Q: The target is a bacterial antibiotic biosynthesis monooxygenase: MTNVDVVEVTKFETRSGEEELFRRGMEAGLPILVRQEGYISHEFGTDLDQPLTYWLTVHWQTLQHHTEGFQKSADFQAFVANFRPYLTRPASLSHFSPE

The starting antibody Fv is: VH: EVQLVESGGGLVQPGGSLRLSCAASGFTFDDDFMHWVRQAPGKGLEWVASIWVSDGKQYYADSVKGRFTISADTSKNTAYLQMNSLRAEDTAVYYCARQPGYNIYTDYGEKFYWGQGTLVTVSS VL: DIQMTQSPSSLSASVGDRVTITCRASQDIYNFLAWYQQKPGKAPKLLIYSASTLQSGVPSRFSGSRSGTDFTLTISSLQPEDFATYYCQQYFGTPFTLTFGQGTKVEIK

Modelled complex:
């Protein structure tokens, strides 16, 4: 049982007409994410209130697994390459620790 | 401004070795790919090798695997291509190129930076 | 590996002509396609990335488009400085393989 984790919350905004391209790109990239050191679980979904908006939540064993491990790796480049052309702006990122 | 200057090209006999250098300025190596791409006389562009500078992970085209080694020295802000067991078909202008790591939280768009190339001639 | 089939291999055109160059990818590469211009003795120059996005400083007569795995570079009105060789390049596969088309030489008629 993982008692302490860090939750990454990332919001993406896509270009009109490229929603399917973005979703398929994310789906193609997720196998890279799930094999990362410190990865626990994720959820990916569509924002129900804001059009063209998607969310990725990821549970990591530590903050550093995400920010120093994955984000600094060649695998991160491969991961984001699948969907970054379809973004209209930089993704929003937050981390929190479940209370 | 980003600048890449290749050096170390020259004439070498088949079976010989050369080491190419790519000196970078206008940025400090960090989360970057550095690439070597070559162009034989009258031919198109051919990818040779890449390195992710942060963790040193290396990638090679099949045609050079086992003979060429890419490396980077962050203290000198320089990438290298060690070419061993050279063959006539390795004759080309060798370009280095920088592809900054994409930071999806701050970046928008794509960037690639190229050097001017250095000529390697492999001839008996 | 992802292969890029570029056509034509060469073409002759006059100043003012509309020029169209195509690349076809051997698999879906989404929008991960760049177009380069190369003049003799010079390094390649990036014109277009993400299939259709114009690089800063590139004249608006250059445009790119995508239909599935088919990509097109268009020069709406050819200028004297546009006589060069053009390459498409995919950067979708592993980000560590850079596959180029064979090139299209645009020559003065």
């Amino acid at each position: 049982m993982t008692n302490v984790d860090v939750v990454e919350v990332t919001k993406f905004e896509t270009r009109s007409g490229e929603e399917e391209l973005f979703r398929r790109g994310m789906e193609a990239g997720l196998p890279i994410l799930v094999r990362q050191e410190g990865y626990i679980s994720h959820e990916f979904g569509t924002d129900l209130d804001q059009p063209l908006t998607y969310w990725l939540t990821v549970h990591w064993q530590t903050l550093q697994h995400h920010t120093e491990g994955f984000q600094k790796s060649a695998d991160f480049q491969a991961f984001v390459a699948n969907f970054r052309p379809y973004l209209t702006r930089p993704a929003s990122l937050s981390h929190f620790s479940p209370e | 401004e980003v600048q890449l200057v290749e050096s170390g090209g020259g004439l070498v006999q088949p079976g010989g070795s050369l080491r190419l250098s790519c000196a970078a300025s206008g940025f400090t190596f960090d989360d970057d790919f550095m690439h070597w791409v070559r162009q034989a006389p009258g031919k198109g562009l051919e990818w040779v090798a890449s390195i992710w500078v942060s963790d040193g992970k290396q990638y090679y085209a099949d045609s050079v695997k086992g003979r060429f080694t890419i490396s980077a020295d962050t203290s000198k802000n320089t990438a290298y291509l060690q070419m061993n067991s050279l063959r006539a078909e390795d004759t080309a202008v060798y370009y280095c190129a920088r592809q900054p790591g994409y930071n999806i939280y701050t970046d928008y768009g794509e960037k690639f930076y190229w050097g001017q190339g250095t000529l390697v001639t492999v001839s008996s | 590996d992802i292969q890029m089939t570029q056509s034509p291999s060469s073409l002759s055109a006059s100043v003012g002509d509309r020029v169209t160059i195509t690349c076809r990818a051997s698999q879906d590469i989404y929008n991960f396609l760049a177009w380069y211009q190369q003049k003799p003795g010079k390094a390649p120059k990036l014109l277009i990335y993400s299939a259709s996005t114009l690089q800063s400083g590139v004249p608006s007569r250059f445009s790119g488009s995508r239909s599935g795995t088919d990509f097109t570079l268009t020069i709406s009105s050819l200028q004297p400085e546009d006589f060069a060789t053009y390459y498409c390049q995919q950067y979708f596969g592993t980000p560590f393989t850079l596959t180029f088309g064979q090139g299209t030489k645009v020559e003065i008629k």

A: All structures and outcomes here come from computed predictions of the interface, not from measurement.

Q: With each chain numbered sequentially, H: and L: marking the antibody's heavy and light chains, and target residues unprefixed, what does H:Y102I do?

A: H:Y102, in CDR-H3, rests against V80 and R84, and its backbone hydrogen-bonds to Q77. The substitution is predicted to be advantageous and gives the new working design. Isoleucine keeps those contacts and adds A81, while H:Y105 now hydrogen-bonds to Q71. A compact aliphatic side chain probably fits this helix face better.

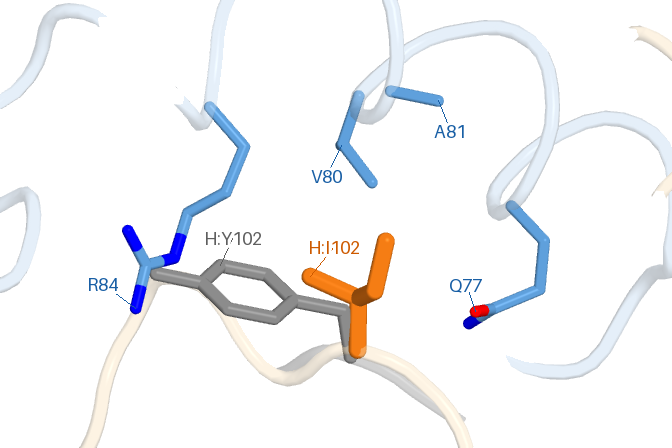
H:Y102I beside Q77, V80, A81 and R84, with the old side chain gray, the new one orange and the target blue. The close-ups each come from a single predicted structure, whose polar contacts are dashed; the text counts only contacts that most of the models share.

Q: What about H:D31F/H:Y105R?

A: H:D31 in CDR-H1 forms a salt bridge with K72, and H:Y105 in CDR-H3 bonds to Q71 and covers F76, A91 and L93. This candidate ranks far lower. Phenylalanine still touches K72, but the bridges from H:D31 and H:D30 vanish, and arginine retains only L93. Lost charge pairing and lost packing may both contribute.

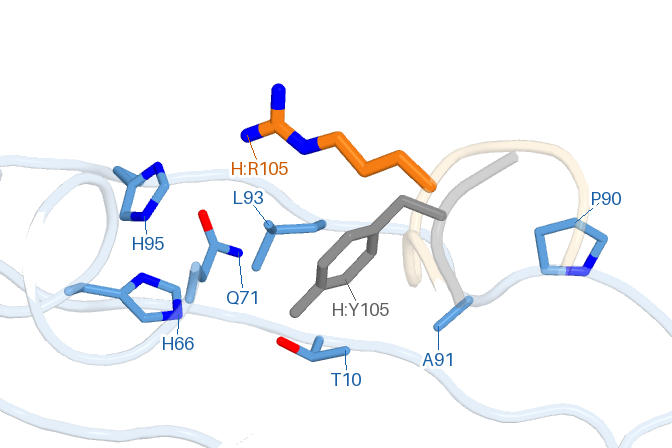
H:Y105R near Q71, A91 and L93.

Q: How does H:W52F/L:Y30N fare?

A: H:W52 in CDR-H2 lies across S73, A74 and Q77 and bonds to the K72 backbone, while L:Y30 in CDR-L1 leans on Y86. The pair brings a large predicted gain and is carried forward. Phenylalanine preserves the packing without the backbone bond, and asparagine meets P85 and hydrogen-bonds to Y86. The smaller residues may seat more easily, though neither can be credited alone.

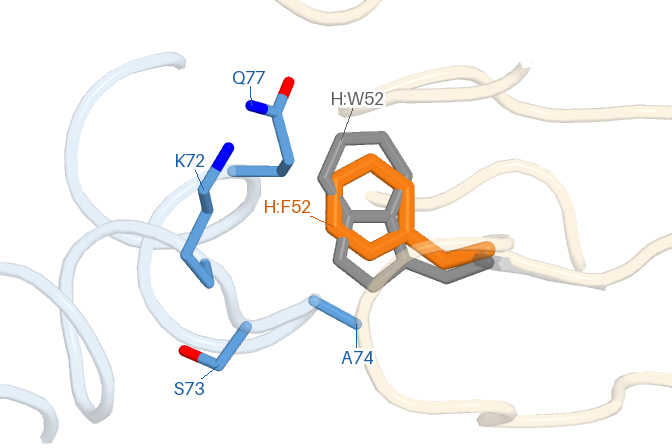
H:W52F beside K72, S73, A74 and Q77.

Q: And H:F33Q?

A: H:F33 in CDR-H1 sits against Q77. Its replacement is strongly disfavored by the calculation, which finds no reliable arrangement for the complex. With no new contacts to read, a supporting role for the ring is only an inference.

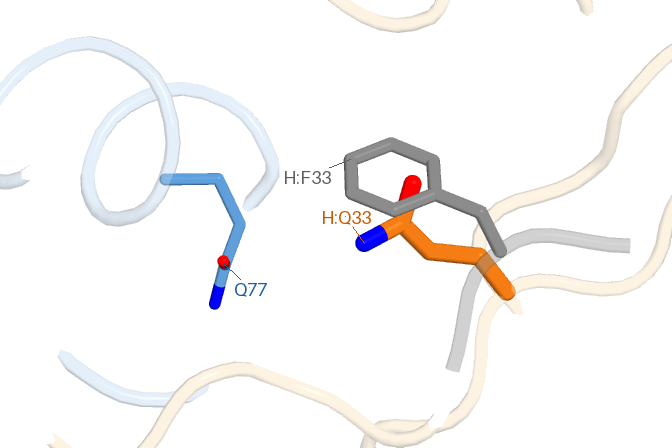
H:F33Q beside Q77.

Q: What happens with H:D55G/H:Y105H?

A: H:D55 in CDR-H2 touches S73 and bonds to the A74 backbone, and H:Y105 spans Q71, F76, A91 and L93. By the model, this candidate is much less likely to bind. Its placement is uncertain, so contacts cannot apportion the loss.

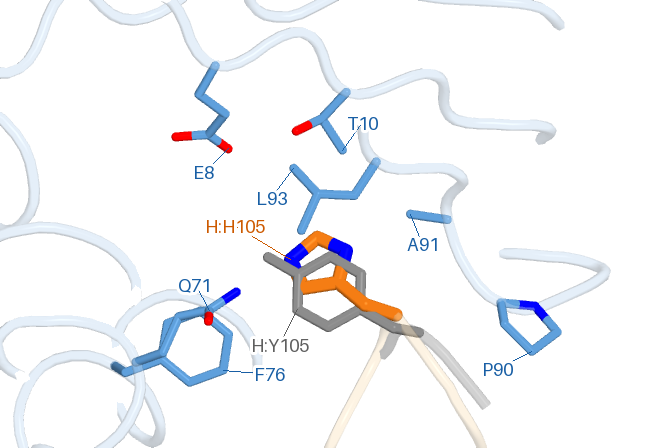
H:Y105H with Q71, F76, A91 and L93.

Q: How about H:D55T/L:T94M?

A: H:D55 engages S73 and A74, whereas L:T94 in CDR-L3 only grazes A78. The predicted loss is large. Methionine remains marginal, and the new threonine merely brushes K72 and S73. H:S54 and H:K57 lose their packing, and H:Y105 loses its Q71 bond. Aspartate may steady CDR-H2, although this pair does not isolate its role.

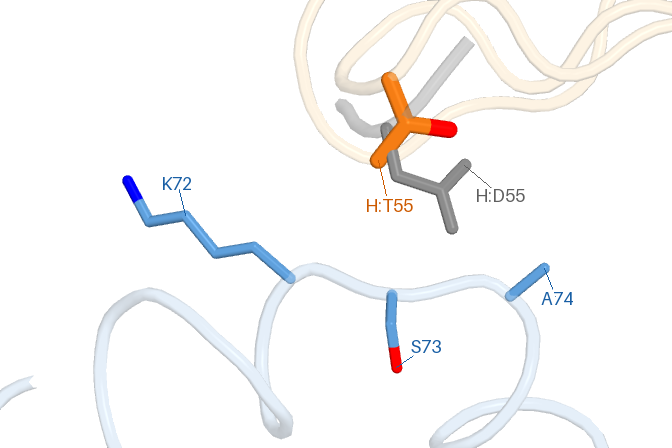
H:D55T beside K72, S73 and A74.

Q: What does H:D55I do alone?

A: It replaces the same aspartate at S73 and A74, and ranks far lower, with no dependable docking. Isoleucine's side chain cannot accept a hydrogen bond from the target backbone, which plausibly matters here.

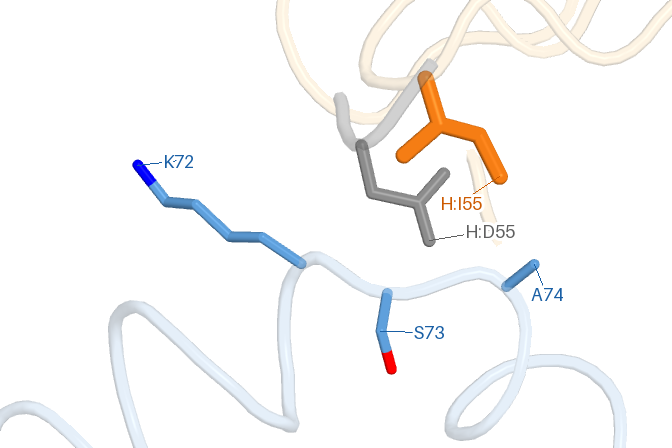
H:D55I beside K72, S73 and A74.

Q: And H:F52Y/L:N30Y?

A: H:F52 covers S73, A74 and Q77, while L:N30 meets P85 and bonds to Y86. Together the substitutions are predicted to be highly damaging. H:Y52 keeps the same partners, but L:Y30 only skims R24 and Y86. That suggests asparagine's contacts matter, without excluding a cost from the added hydroxyl on H:Y52.

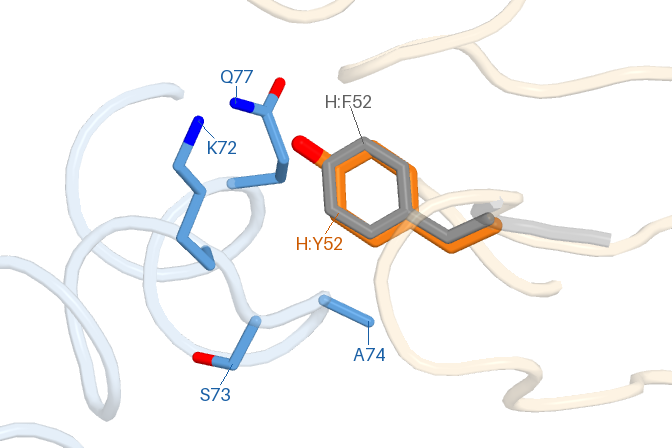
H:F52Y beside K72, S73, A74 and Q77.

Q: What about H:Y105H by itself?

A: The tyrosine reaches Q71, F76, A91 and L93. Histidine ranks lower. It keeps A91 and L93 and gains a bond to the A91 backbone, but seems too short for Q71 and F76. The steeper fall with H:D55G included implies that glycine carries its own cost.

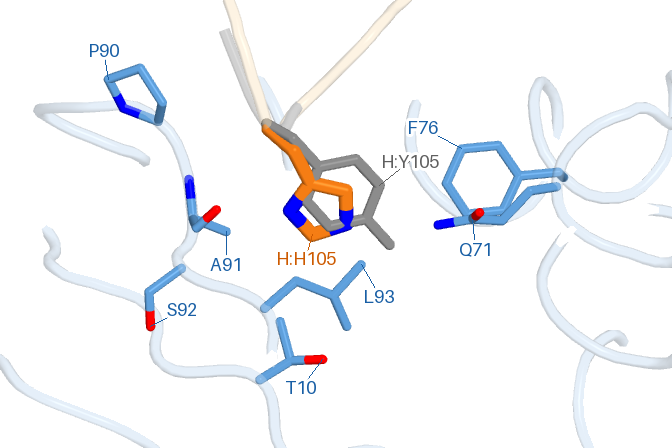
H:Y105H near Q71, F76, A91 and L93.

Q: How does H:D107L/L:G93I compare?

A: H:D107 in CDR-H3 scarcely reaches P90, and L:G93 in CDR-L3 has no consistent partner. The calculation favors this candidate, which becomes the working design. Leucine lies against R84, R89 and P90, and isoleucine against Q77, A78 and A81, although H:I104 and H:Y108 release R84. Added nonpolar contact at either site or both probably outweighs that.

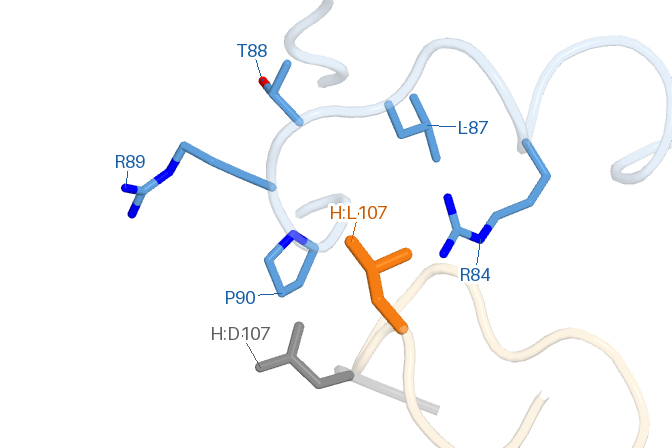
H:D107L beside R84, R89 and P90.

Q: What follows from H:D31E/H:Y105T?

A: H:D31 pairs with K72, and H:Y105 bonds to Q71 while covering F76, A91 and L93. The result is a predicted loss. Glutamate preserves the salt bridge, but threonine hardly reaches P90 and A91, making the missing ring the likelier cause.

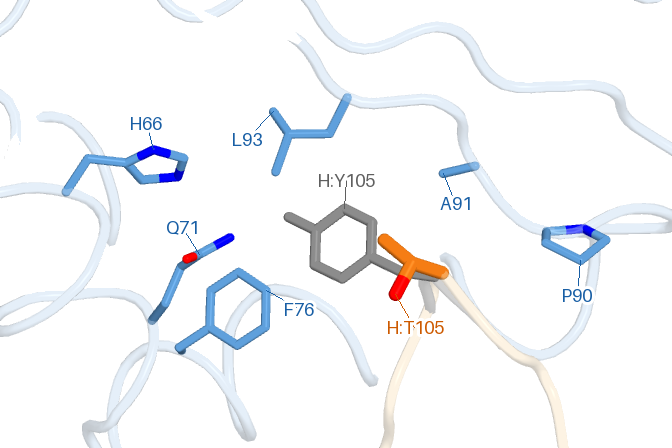
H:Y105T near Q71, F76, P90, A91 and L93.

Q: And H:E110P?

A: H:E110 in CDR-H3 forms a salt bridge with R84. Proline is disfavored. It makes no lasting target contact, and although H:I104 regains R84, that packing apparently cannot replace the charge pair.

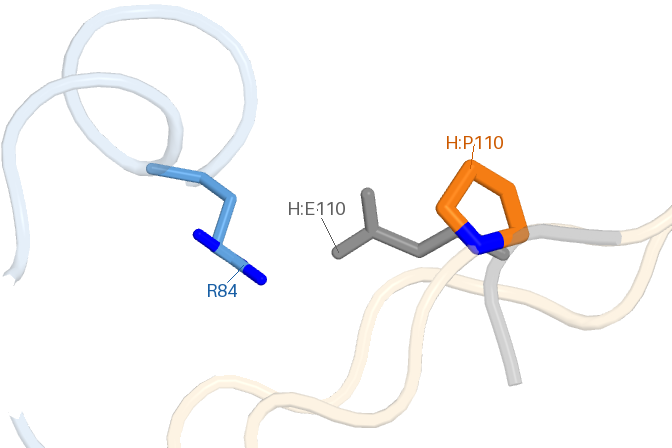
H:E110P beside R84.

Q: What does H:D31Q/H:I104L do?

A: H:D31 bridges to K72. H:I104 in CDR-H3 nestles among F76, V80, L87 and A91, bonding backbone to backbone with A91. The model makes this candidate less likely to bind. Leucine keeps that bond and trades L87 for F12 and F83. Glutamine still touches K72, but the bridges from H:D30 and H:D31 disappear, and H:L107 leaves R84 and R89. Either the lost charge or the shifted packing could be responsible.

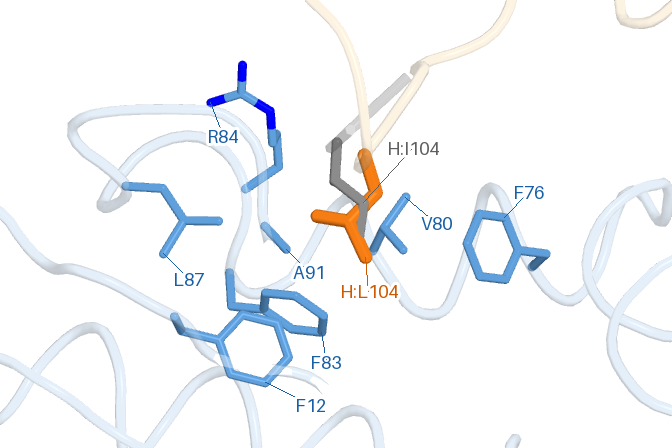
H:I104L among F12, F76, V80, F83, L87 and A91.

Q: How about H:I102Q/H:E110Q?

A: H:I102 contacts V80, A81 and R84 and bonds through its backbone to Q77, while H:E110 pairs with R84. The combination ranks lower. H:Q102 gives up V80 and A81, and H:Q110 only brushes R84. Glutamine seems to supply neither the nonpolar fit nor the charge, though the effects are not separated.

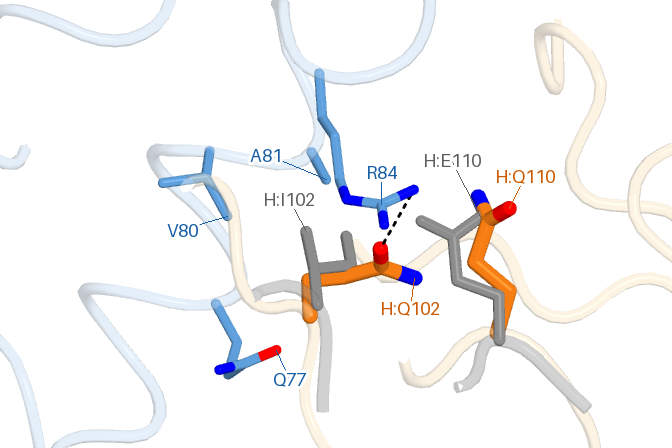
H:I102Q/H:E110Q beside Q77, V80, A81 and R84.

Q: And H:I102R?

A: The isoleucine again starts against Q77, V80, A81 and R84. Arginine brings a large predicted loss. It keeps all these partners, and other contacts form as L:I93 loses A81, so the contacts explain little. A positive charge beside R84 may be the problem.

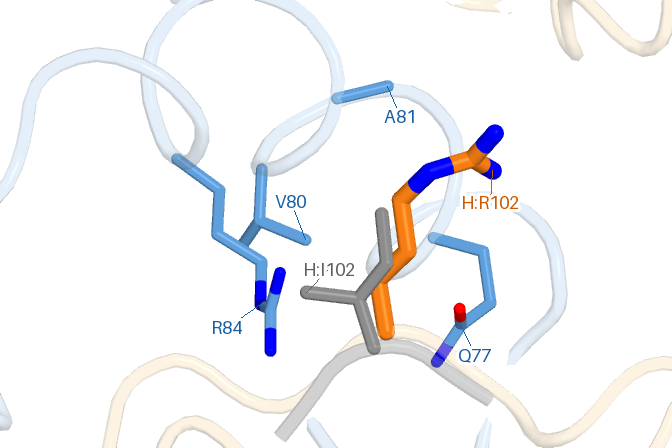
H:I102R beside Q77, V80, A81 and R84.

Q: What happens with H:Y105V?

A: The tyrosine links Q71 with F76, A91 and L93. Valine is predicted to be very damaging. It makes only glancing contact with P90 and A91, suggesting that hydrophobicity without reach is insufficient.

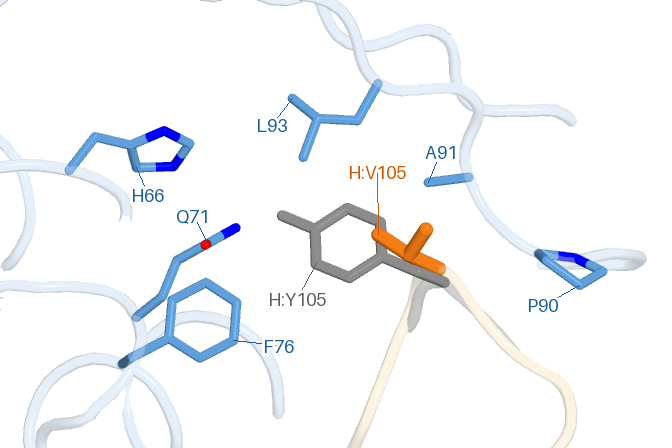
H:Y105V near Q71, F76, P90, A91 and L93.

Q: How does H:F52Q fare?

A: H:F52 rests on S73, A74 and Q77. Glutamine ranks far lower, and the model cannot place the antibody with confidence. A flexible polar chain probably cannot stand in for the flat ring.

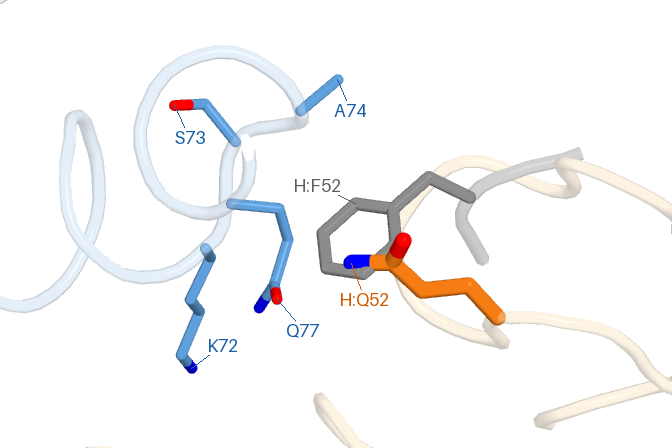
H:F52Q beside K72, S73, A74 and Q77.

Q: Which design ranks highest overall?

A: The working design carrying H:W52F/H:Y102I/H:D107L/L:Y30N/L:G93I ranks far above the start and has a confidently predicted interface. Its sequence is: VH: EVQLVESGGGLVQPGGSLRLSCAASGFTFDDDFMHWVRQAPGKGLEWVASIFVSDGKQYYADSVKGRFTISADTSKNTAYLQMNSLRAEDTAVYYCARQPGINIYTLYGEKFYWGQGTLVTVSS VL: DIQMTQSPSSLSASVGDRVTITCRASQDINNFLAWYQQKPGKAPKLLIYSASTLQSGVPSRFSGSRSGTDFTLTISSLQPEDFATYYCQQYFITPFTLTFGQGTKVEIK

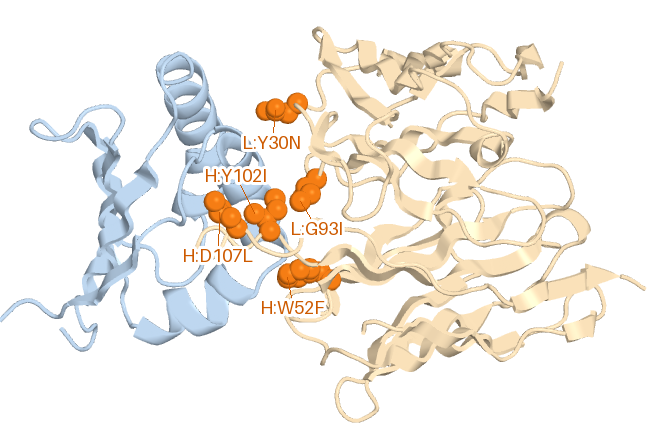
The whole final complex, with the target pale blue, the antibody pale orange and the substituted side chains as orange spheres.

Q: What does this target want from a binder?

A: The predictions favor nonpolar packing along the target's F76 to A91 stretch, supplied by H:I102, H:I104 and the jointly introduced H:L107 and L:I93. They favor rings at H:F33 and H:F52 near Q77, and the reach of H:Y105 across Q71, F76 and L93. Around these, the preferred design pairs H:D30 and H:D31 with K72 and H:E110 with R84, with hydrogen bonds from H:D55 to the A74 backbone and from L:N30 to Y86.

The calculation disfavors candidates that replace H:Y105, exchange those phenylalanines for glutamine, remove the interface acids, or put a polar or positive side chain in place of H:I102.